Editing a minibinder against a RelE/StbE family toxin

The target is an addiction module toxin of the RelE/StbE family from Nostocales, or possibly one domain of it.

Target sequence: MSYKVEILKGALKQLKKLPSELQERIQVKIDDLAIEPRPNGVKKLKGKENTYRIRVSDYRVIYDIFDDNLVVSVVEVGHRGKIYKDES

The site combines the target's N-terminus and first strand with a neighboring helical surface, where charged and hydrophobic side chains lie close together. The binder is a helical protein of 78 residues.

Starting design: QESLFYSLERTRRRAEAAARRLEAEGKTRPARLARLAVEAVEEGKLDLMQARAFISLMARASPEKQEEYTRRLEAMVQ

Predicted complex (target, then binder):
């Protein structure tokens, strides 16, 4: 069983602003979500029904999981120190 | 979905690197399957994102999860 992973326009813009090495590292973790949508270290965001966060270096990747349709939608890629501290 | 990093050739390089690392650790079966994942894409048995995910996960996971991913990939490529 695998998920279809999509990157929404806003997240794609954020990803493309990063240095190419970091883009590749983040893309690898996004690809992994197709096979493992809830990897070790994932955090489910409070106040959201199906939104999760993983960390890659100083960045976070925020995504929604739609288990009924087997879809993962990446909604945000951002620097964790610039937006908000996560409750880890 | 279009990605800057989607290409069969890039995936083949990742598979070879993962396989060599796994072989150095004595993990012959997952190493062989990492290489076969690329051929499975060419044969239509696996899509490119699935192959990239399996290759990455098999090379990086804890031994228990690595065995799970290896079994799942083997079932898809037979």
């Amino acid at each position: 069983m695998s998920y279809k992973v999509e990157i929404l326009k806003g997240a794609l813009k954020q990803l493309k602003k990063l240095p190419s090495e970091l883009q590749e590292r983040i893309q690898v973790k996004i690809d992994d979500l197709a096979i493992e949508p809830r990897p070790n270290g994932v955090k489910k965001l409070k106040g959201k029904e199906n939104t999760y966060r993983i960390r890659v270096s100083d960045y976070r990747v925020i995504y929604d999981i739609f288990d009924d349709n087997l879809v993962v939608s990446v909604v945000e890629v951002g620097h964790r120190g610039k937006i908000y501290k996560d409750e880890s | 979905q279009e990605s800057l990093f989607y290409s069969l050739e890039r995936t083949r390089r990742r598979a070879e690197a993962a396989a060599r690392r796994l072989e150095a650790e004595g993990k012959t079966r997952p190493a062989r399957l990492a290489r076969l994942a690329v051929e499975a894409v060419e044969e239509g048995k696996l899509d490119l994102m699935q192959a990239r995910a399996f290759i990455s996960l098999m090379a990086r996971a804890s031994p228990e999860k690595q065995e799970e991913y290896t079994r799942r990939l083997e079932a898809m490529v037979q």

Every structure and every verdict on binding here comes from computation, with no experimental measurement behind it. Each step edits the incumbent, meaning the best design so far, and its edits carry forward only if the variant takes over that role.

What happens with p.Phe5Tyr in helix 1 and p.Lys65Ala in helix 5?

Prediction: The modelled interaction gets weaker. In the starting design, binder Phe5 rests against target Gln27, and binder Lys65 forms a salt bridge with target Glu36. The variant cannot be placed reliably. Alanine cannot keep the bridge, but the hydroxyl added to the ring may also contribute.

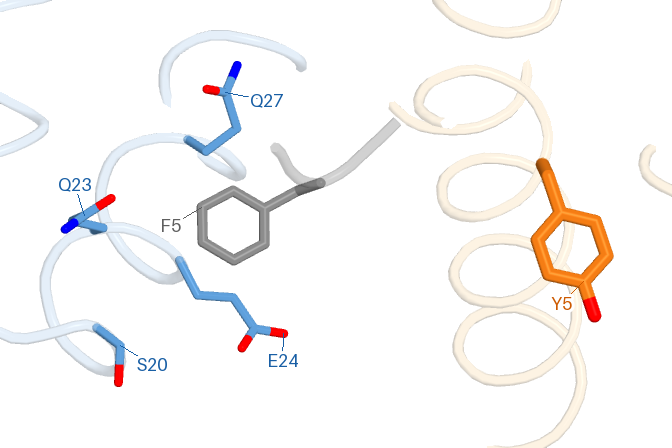
The p.Phe5Tyr edit is overlaid on the earlier pose, with the old side chain gray, the new one orange, and target Ser20, Gln23, Glu24 and Gln27 blue. Each close-up shows one of several predicted models, with close polar atoms joined by dashes; the text goes by what most predictions agree on, which may be fewer bonds.

How does helix 4 respond to p.Ala53Ser with p.Phe54Trp?

Prediction: This variant is less likely to bind, by the model. Both original residues lie against target Ile35, and binder Ala53 also meets target Asp32. Two larger side chains may crowd this patch, though there is no dependable pose to confirm it.

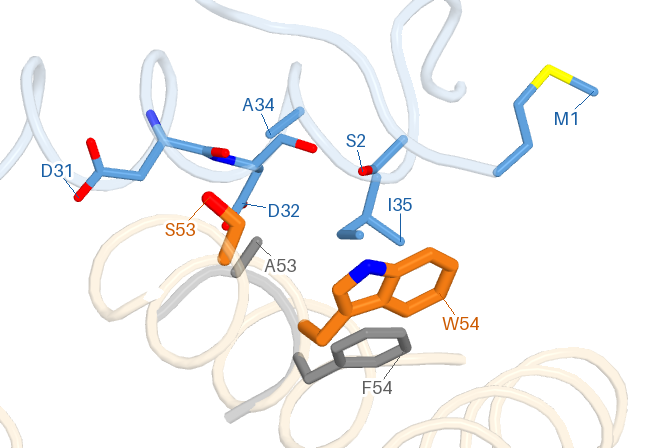
The p.Ala53Ser and p.Phe54Trp edits are overlaid on the earlier pose beside target Met1, Ser2, Asp31, Asp32, Ala34 and Ile35.

What follows from p.Gln1Thr at the N-terminus together with p.Lys65Glu?

Prediction: The design is predicted to bind more weakly. Binder Gln1 has no stable contact, while the second edit puts a negative charge where lysine pairs with target Glu36. Repulsion is plausible, but the new pose is uncertain and neither edit is tested alone.

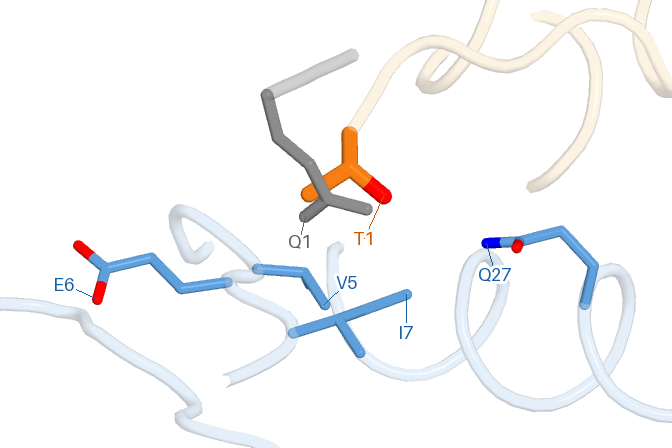
The p.Gln1Thr edit appears with target Val5, Glu6, Ile7 and Gln27.

What does p.Ala53Gly do in helix 4?

Prediction: The modelled interaction gets stronger, and this variant becomes the incumbent. Alanine presses on target Asp32 and Ile35, whereas glycine only grazes them and Asp31. Binder Asp47 gains contact with target Lys4, and binder Gln50 trades its hydrogen bond to target Ser2 for one to the backbone of target Tyr3. Glycine usually costs helix stability, but losing the methyl group may let this helix seat better.

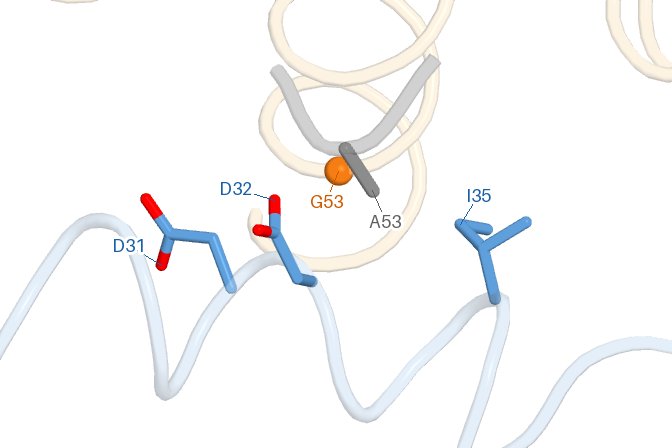
The p.Ala53Gly edit is shown with target Asp31, Asp32 and Ile35.

How does p.Ser62Pro fare in the loop between helices 4 and 5?

Prediction: Weaker binding is expected. Neither residue holds a contact with the target, yet binder Asp47 stops resting against target Lys4. Proline restricts the backbone and may shift the flanking helices.

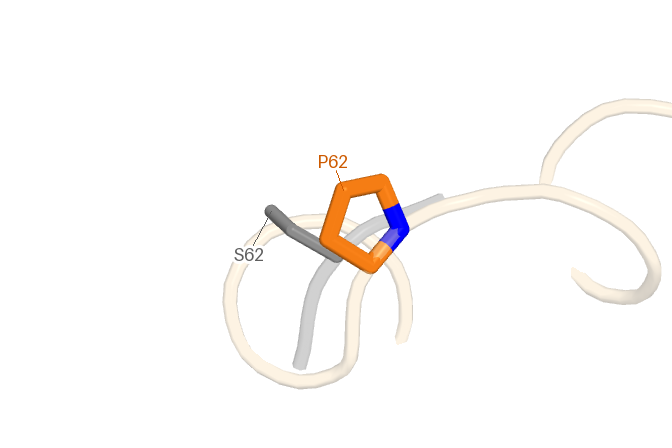
The p.Ser62Pro edit has no target residue near enough to draw.

What comes of pairing p.Leu57Asn and p.Arg60Lys in helix 4?

Prediction: The design is far less likely to bind, by the model. Binder Leu57 covers target Asp32 and Ile35, while binder Arg60 bridges to that aspartate despite the nearby positive charge of target Lys29. No reliable pose emerges. Asparagine gives up hydrophobic surface and lysine alters the reach of the charge, so either could matter.

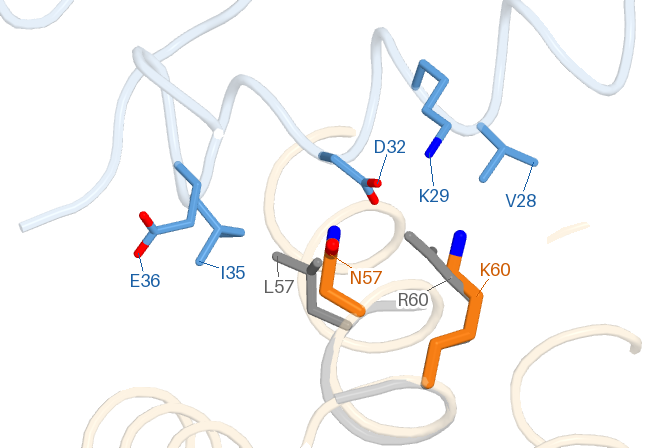
The p.Leu57Asn and p.Arg60Lys edits are overlaid on the earlier pose near target Val28, Lys29, Asp32, Ile35 and Glu36.

What is the effect of p.Gly53Ser?

Prediction: The modelled interaction gets much weaker. Binder Gly53 skims target Asp31, Asp32 and Ile35, and the serine variant has no trustworthy placement. Since glycine also outperforms alanine, the likely reason is a shortage of room for a side chain.

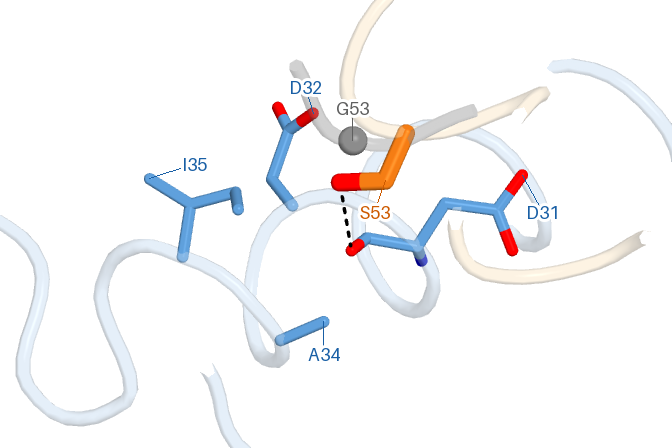
The p.Gly53Ser edit appears beside target Asp31, Asp32, Ala34 and Ile35.

Where does p.Arg72Asn in helix 5 lead?

Prediction: Much weaker binding is predicted. Binder Arg72 donates hydrogen bonds to the target backbone at Met1 and Ile35. Asparagine is probably too short to span the two, although the variant's position is unresolved.

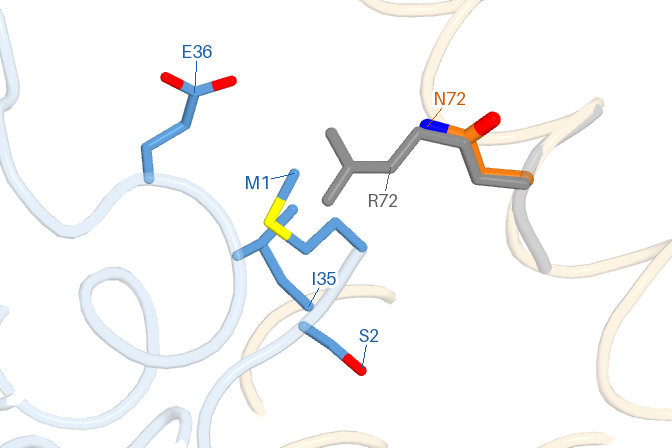
The p.Arg72Asn edit is drawn with target Met1, Ser2, Ile35 and Glu36.

What if p.Arg14Glu in helix 2 accompanies p.Leu57Phe?

Prediction: By the model, binding becomes far less likely. Binder Arg14 forms salt bridges with target Glu24 and Asp31, which glutamate should repel. Phenylalanine may also fit poorly where binder Leu57 meets target Asp32 and Ile35. There is no convincing pose, and this step cannot separate the two effects.

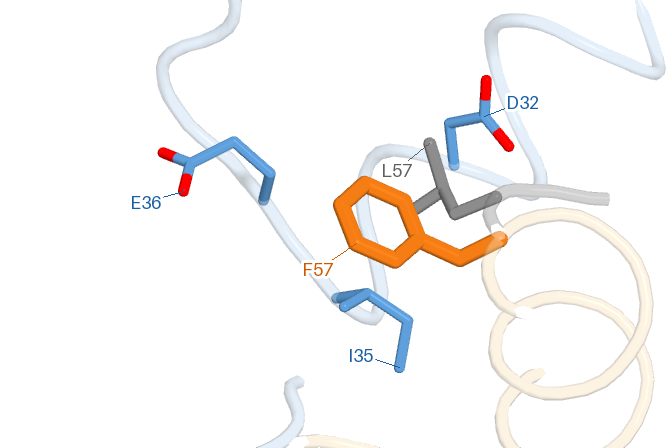
The p.Leu57Phe edit is shown beside target Asp32, Ile35 and Glu36.

How does p.Gln50Leu play out in helix 4?

Prediction: The variant is predicted to bind more weakly. Glutamine lies against target Ser2 and hydrogen bonds to the backbone of target Tyr3. Leucine cannot make that bond and only brushes target Ser2, Ala34 and Ile35. Packing between binder Asp47 and target Lys4 also disappears.

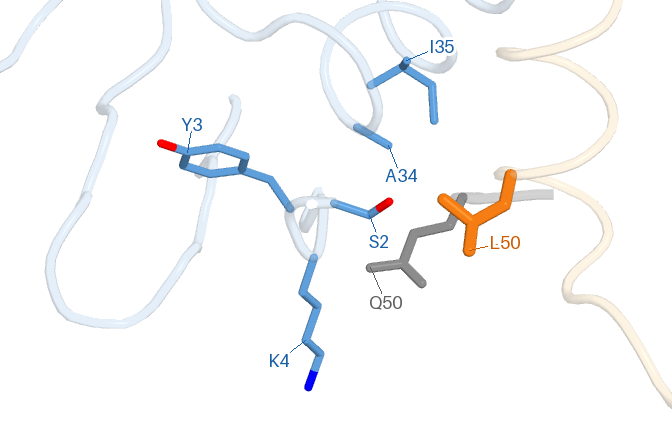
The p.Gln50Leu edit appears with target Ser2, Tyr3, Lys4, Ala34 and Ile35.

What results from p.Glu2Leu in helix 1 and p.Arg10Glu in helix 2?

Prediction: The design is predicted to bind more tightly, and both edits join the incumbent. Binder position 2 has no stable contact before or after. Binder position 10 loses its salt bridge to target Glu24, and binder Asp47 loses its packing against target Lys4. These contacts do not explain the gain, and neither edit can be credited alone.

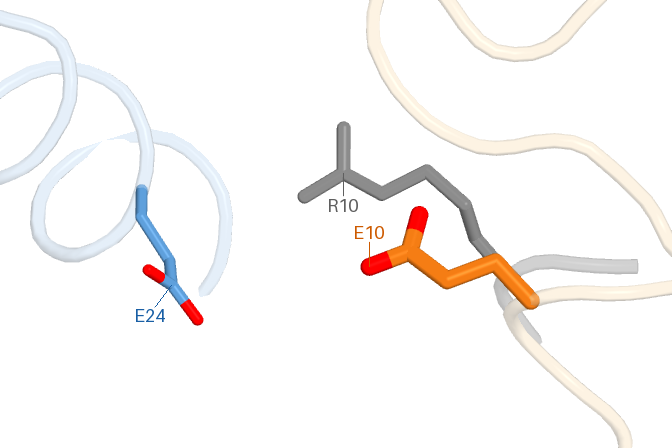
The p.Arg10Glu edit is drawn with target Glu24.

What does p.Ser62Pro do in this new background?

Prediction: The modelled interaction weakens sharply. The loop residue still holds no target contact. Binder Tyr6 gains contact with target Ile7, and binder Arg14 with target Gln27 and Asp31. However, binder Arg72 loses its bond to target Ile35, and binder Met76 leaves target Ser2. A stiffened loop may be displacing helix 5.

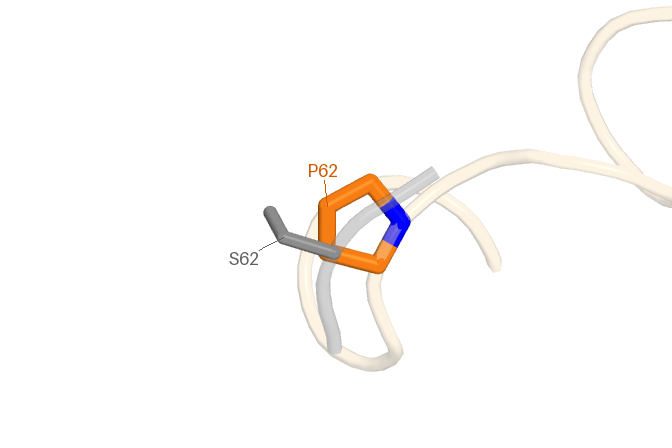
The p.Ser62Pro edit is shown with no target residue in drawing range.

What about p.Asp47Ala in the loop before helix 4?

Prediction: Binding is expected to be far weaker. Aspartate forms a salt bridge with target Lys4, and alanine makes no lasting contact. Binder Gln50 and Arg72 also lose their bonds to the target backbone at Tyr3 and Ile35, respectively. New contacts elsewhere apparently fail to compensate, suggesting that the charge pair helps align this edge.

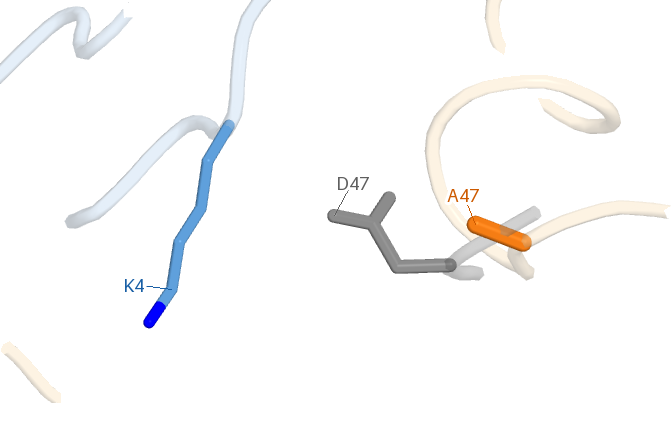
The p.Asp47Ala edit appears with target Lys4.

How does the interface respond to p.Arg72Glu?

Prediction: The variant is much less likely to bind, by the model. Glutamate touches target Met1 and keeps a hydrogen bond to its backbone, but the bond to target Ile35 is gone. Together with the asparagine result, this suggests a need for arginine's length and multiple hydrogen bond donors.

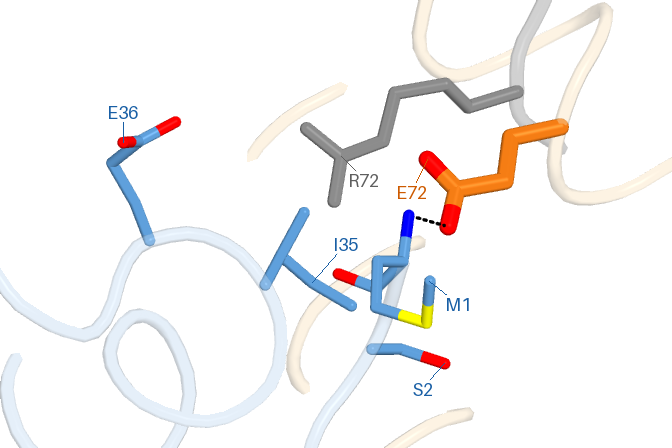
The p.Arg72Glu edit is shown with target Met1, Ser2, Ile35 and Glu36.

What do p.Arg52His and p.Phe54Trp do together in helix 4?

Prediction: They make the modelled interaction far weaker. Binder Arg52 lies along target Asp31 and forms a salt bridge with it, whereas the shorter, mostly neutral histidine hardly reaches it. Tryptophan retains contact with target Ile35 and adds target Ser2. The lost bridge is a plausible cause, though tryptophan's bulk may share the blame.

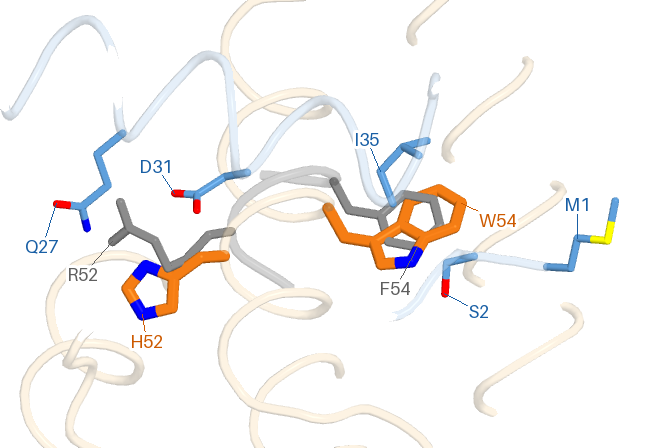
The p.Phe54Trp and p.Arg52His edits appear with target Met1, Ser2, Gln27, Asp31 and Ile35.

What changes with p.Phe5Asp in helix 1?

Prediction: The design is predicted to bind more weakly. In the incumbent, the ring nestles among target Leu15, Lys16, Gln23 and Gln27. Aspartate keeps none of these contacts, and binder Leu4 moves against target Leu15 and Gln27. This patch appears to prefer a nonpolar partner.

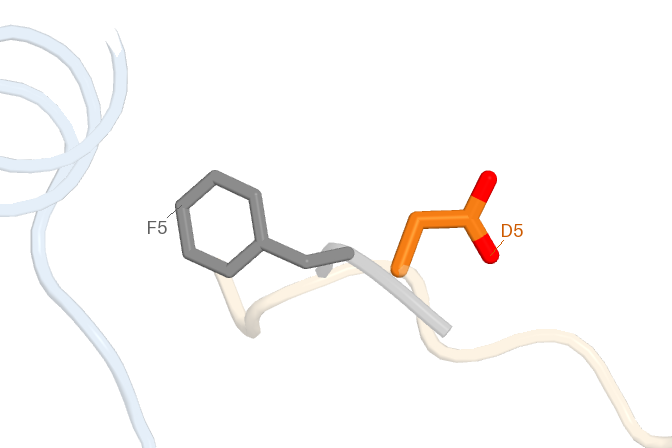
The p.Phe5Asp edit is shown with the old binder overlaid on the new pose and no target residue near enough to draw.

How does p.Ala40Gly fare in helix 3?

Prediction: The variant is more likely to bind, by the model, and becomes the incumbent. Neither residue has a steady partner on the target, so the contacts leave this result unexplained.

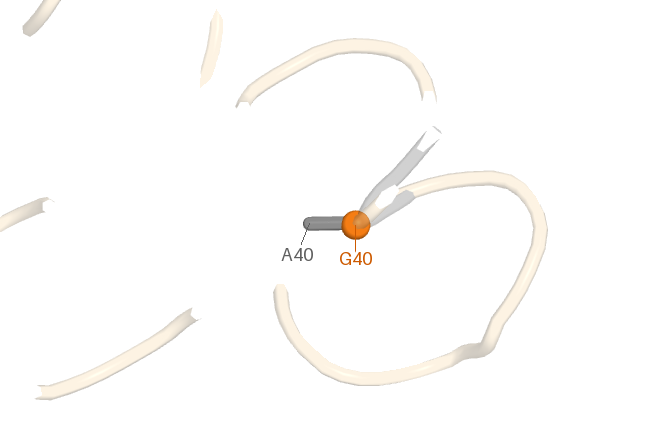
The p.Ala40Gly edit has no target residue within drawing range.

What follows from p.Gln50Tyr?

Prediction: The modelled interaction gets much weaker. Tyrosine lies against target Ser2, Tyr3, Ala34 and Ile35 but lacks glutamine's hydrogen bond to the target backbone. Binder Met49 shifts away from target Ile7, and binder Asp47 loses its salt bridge to target Lys4. As with leucine, touching more residues seems a poor substitute for a well-placed amide.

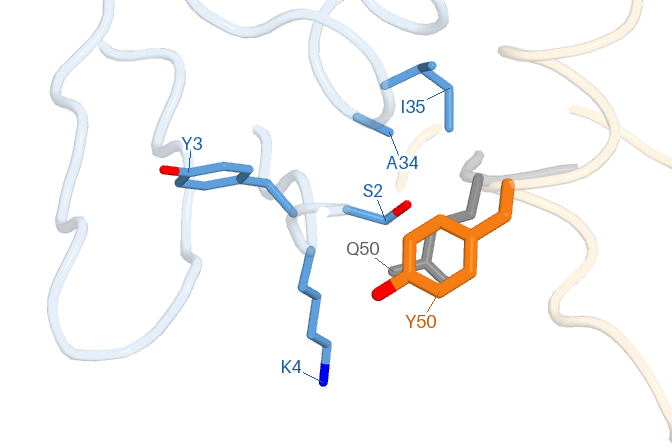
The p.Gln50Tyr edit is drawn with target Ser2, Tyr3, Lys4, Ala34 and Ile35.

What is the effect of p.Met76Val in helix 5?

Prediction: Tighter binding is predicted, and the edit is kept. Methionine touches target Ser2, while the shorter valine has no stable target contact. That contact appears dispensable, but its loss does not explain the gain.

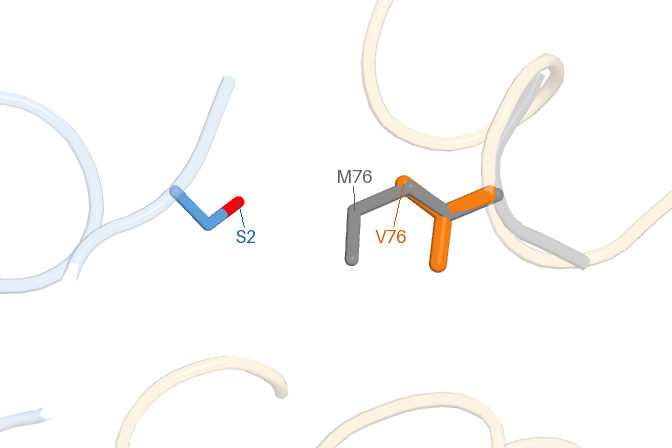
The p.Met76Val edit appears with target Ser2.

The best design overall carries p.Glu2Leu, p.Arg10Glu, p.Ala40Gly, p.Ala53Gly and p.Met76Val. It is predicted to bind far more tightly than the start, and its interface is modelled with confidence.

Final design: QLSLFYSLEETRRRAEAAARRLEAEGKTRPARLARLAVEGVEEGKLDLMQARGFISLMARASPEKQEEYTRRLEAVVQ

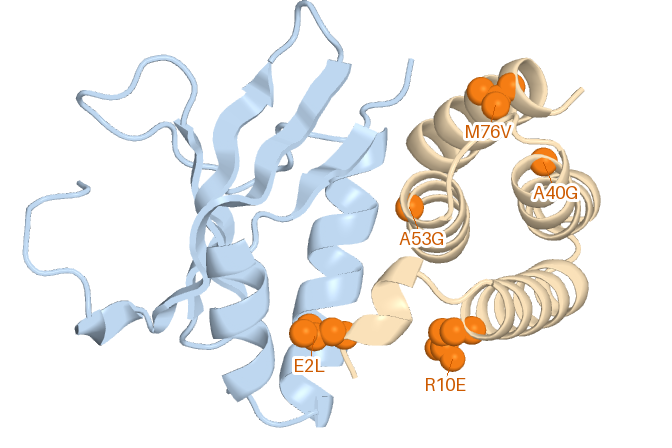
The whole final complex shows the target in pale blue and the binder in pale orange, with side chains that differ from the start as orange spheres.

What does this target want from a binder?

The predictions favor a close-fitting helix 4, with glycine at binder position 53 and hydrophobic Phe54 and Leu57 joining binder Tyr69 around target Ile35. They also favor nonpolar side chains on helix 1. In the final model, binder Phe5 meets target Ile7, Leu15, Gln27 and Ile30, and binder Leu2 reaches target Leu12 and Leu15. Binder Met49 covers target Val5 and Ile7, though no step tests it.

Around these patches, the favored design matches the target's acids with positive charges: binder Arg14 and Arg52 for target Asp31, binder Arg60 for target Asp32, and binder Lys65 for target Glu36. These positions are edited only in pairs, so their individual worth is uncertain. Single edits give firmer support to an acid at binder position 47 facing target Lys4, and to binder Gln50 and Arg72 bonding to the target backbone.

The predictions disfavor a side chain at binder position 53, proline at 62, aspartate at 5, leucine or tyrosine at 50, and shorter or acidic replacements at 72. Several favored edits have no clear explanation at the interface, so contacts alone are an incomplete guide.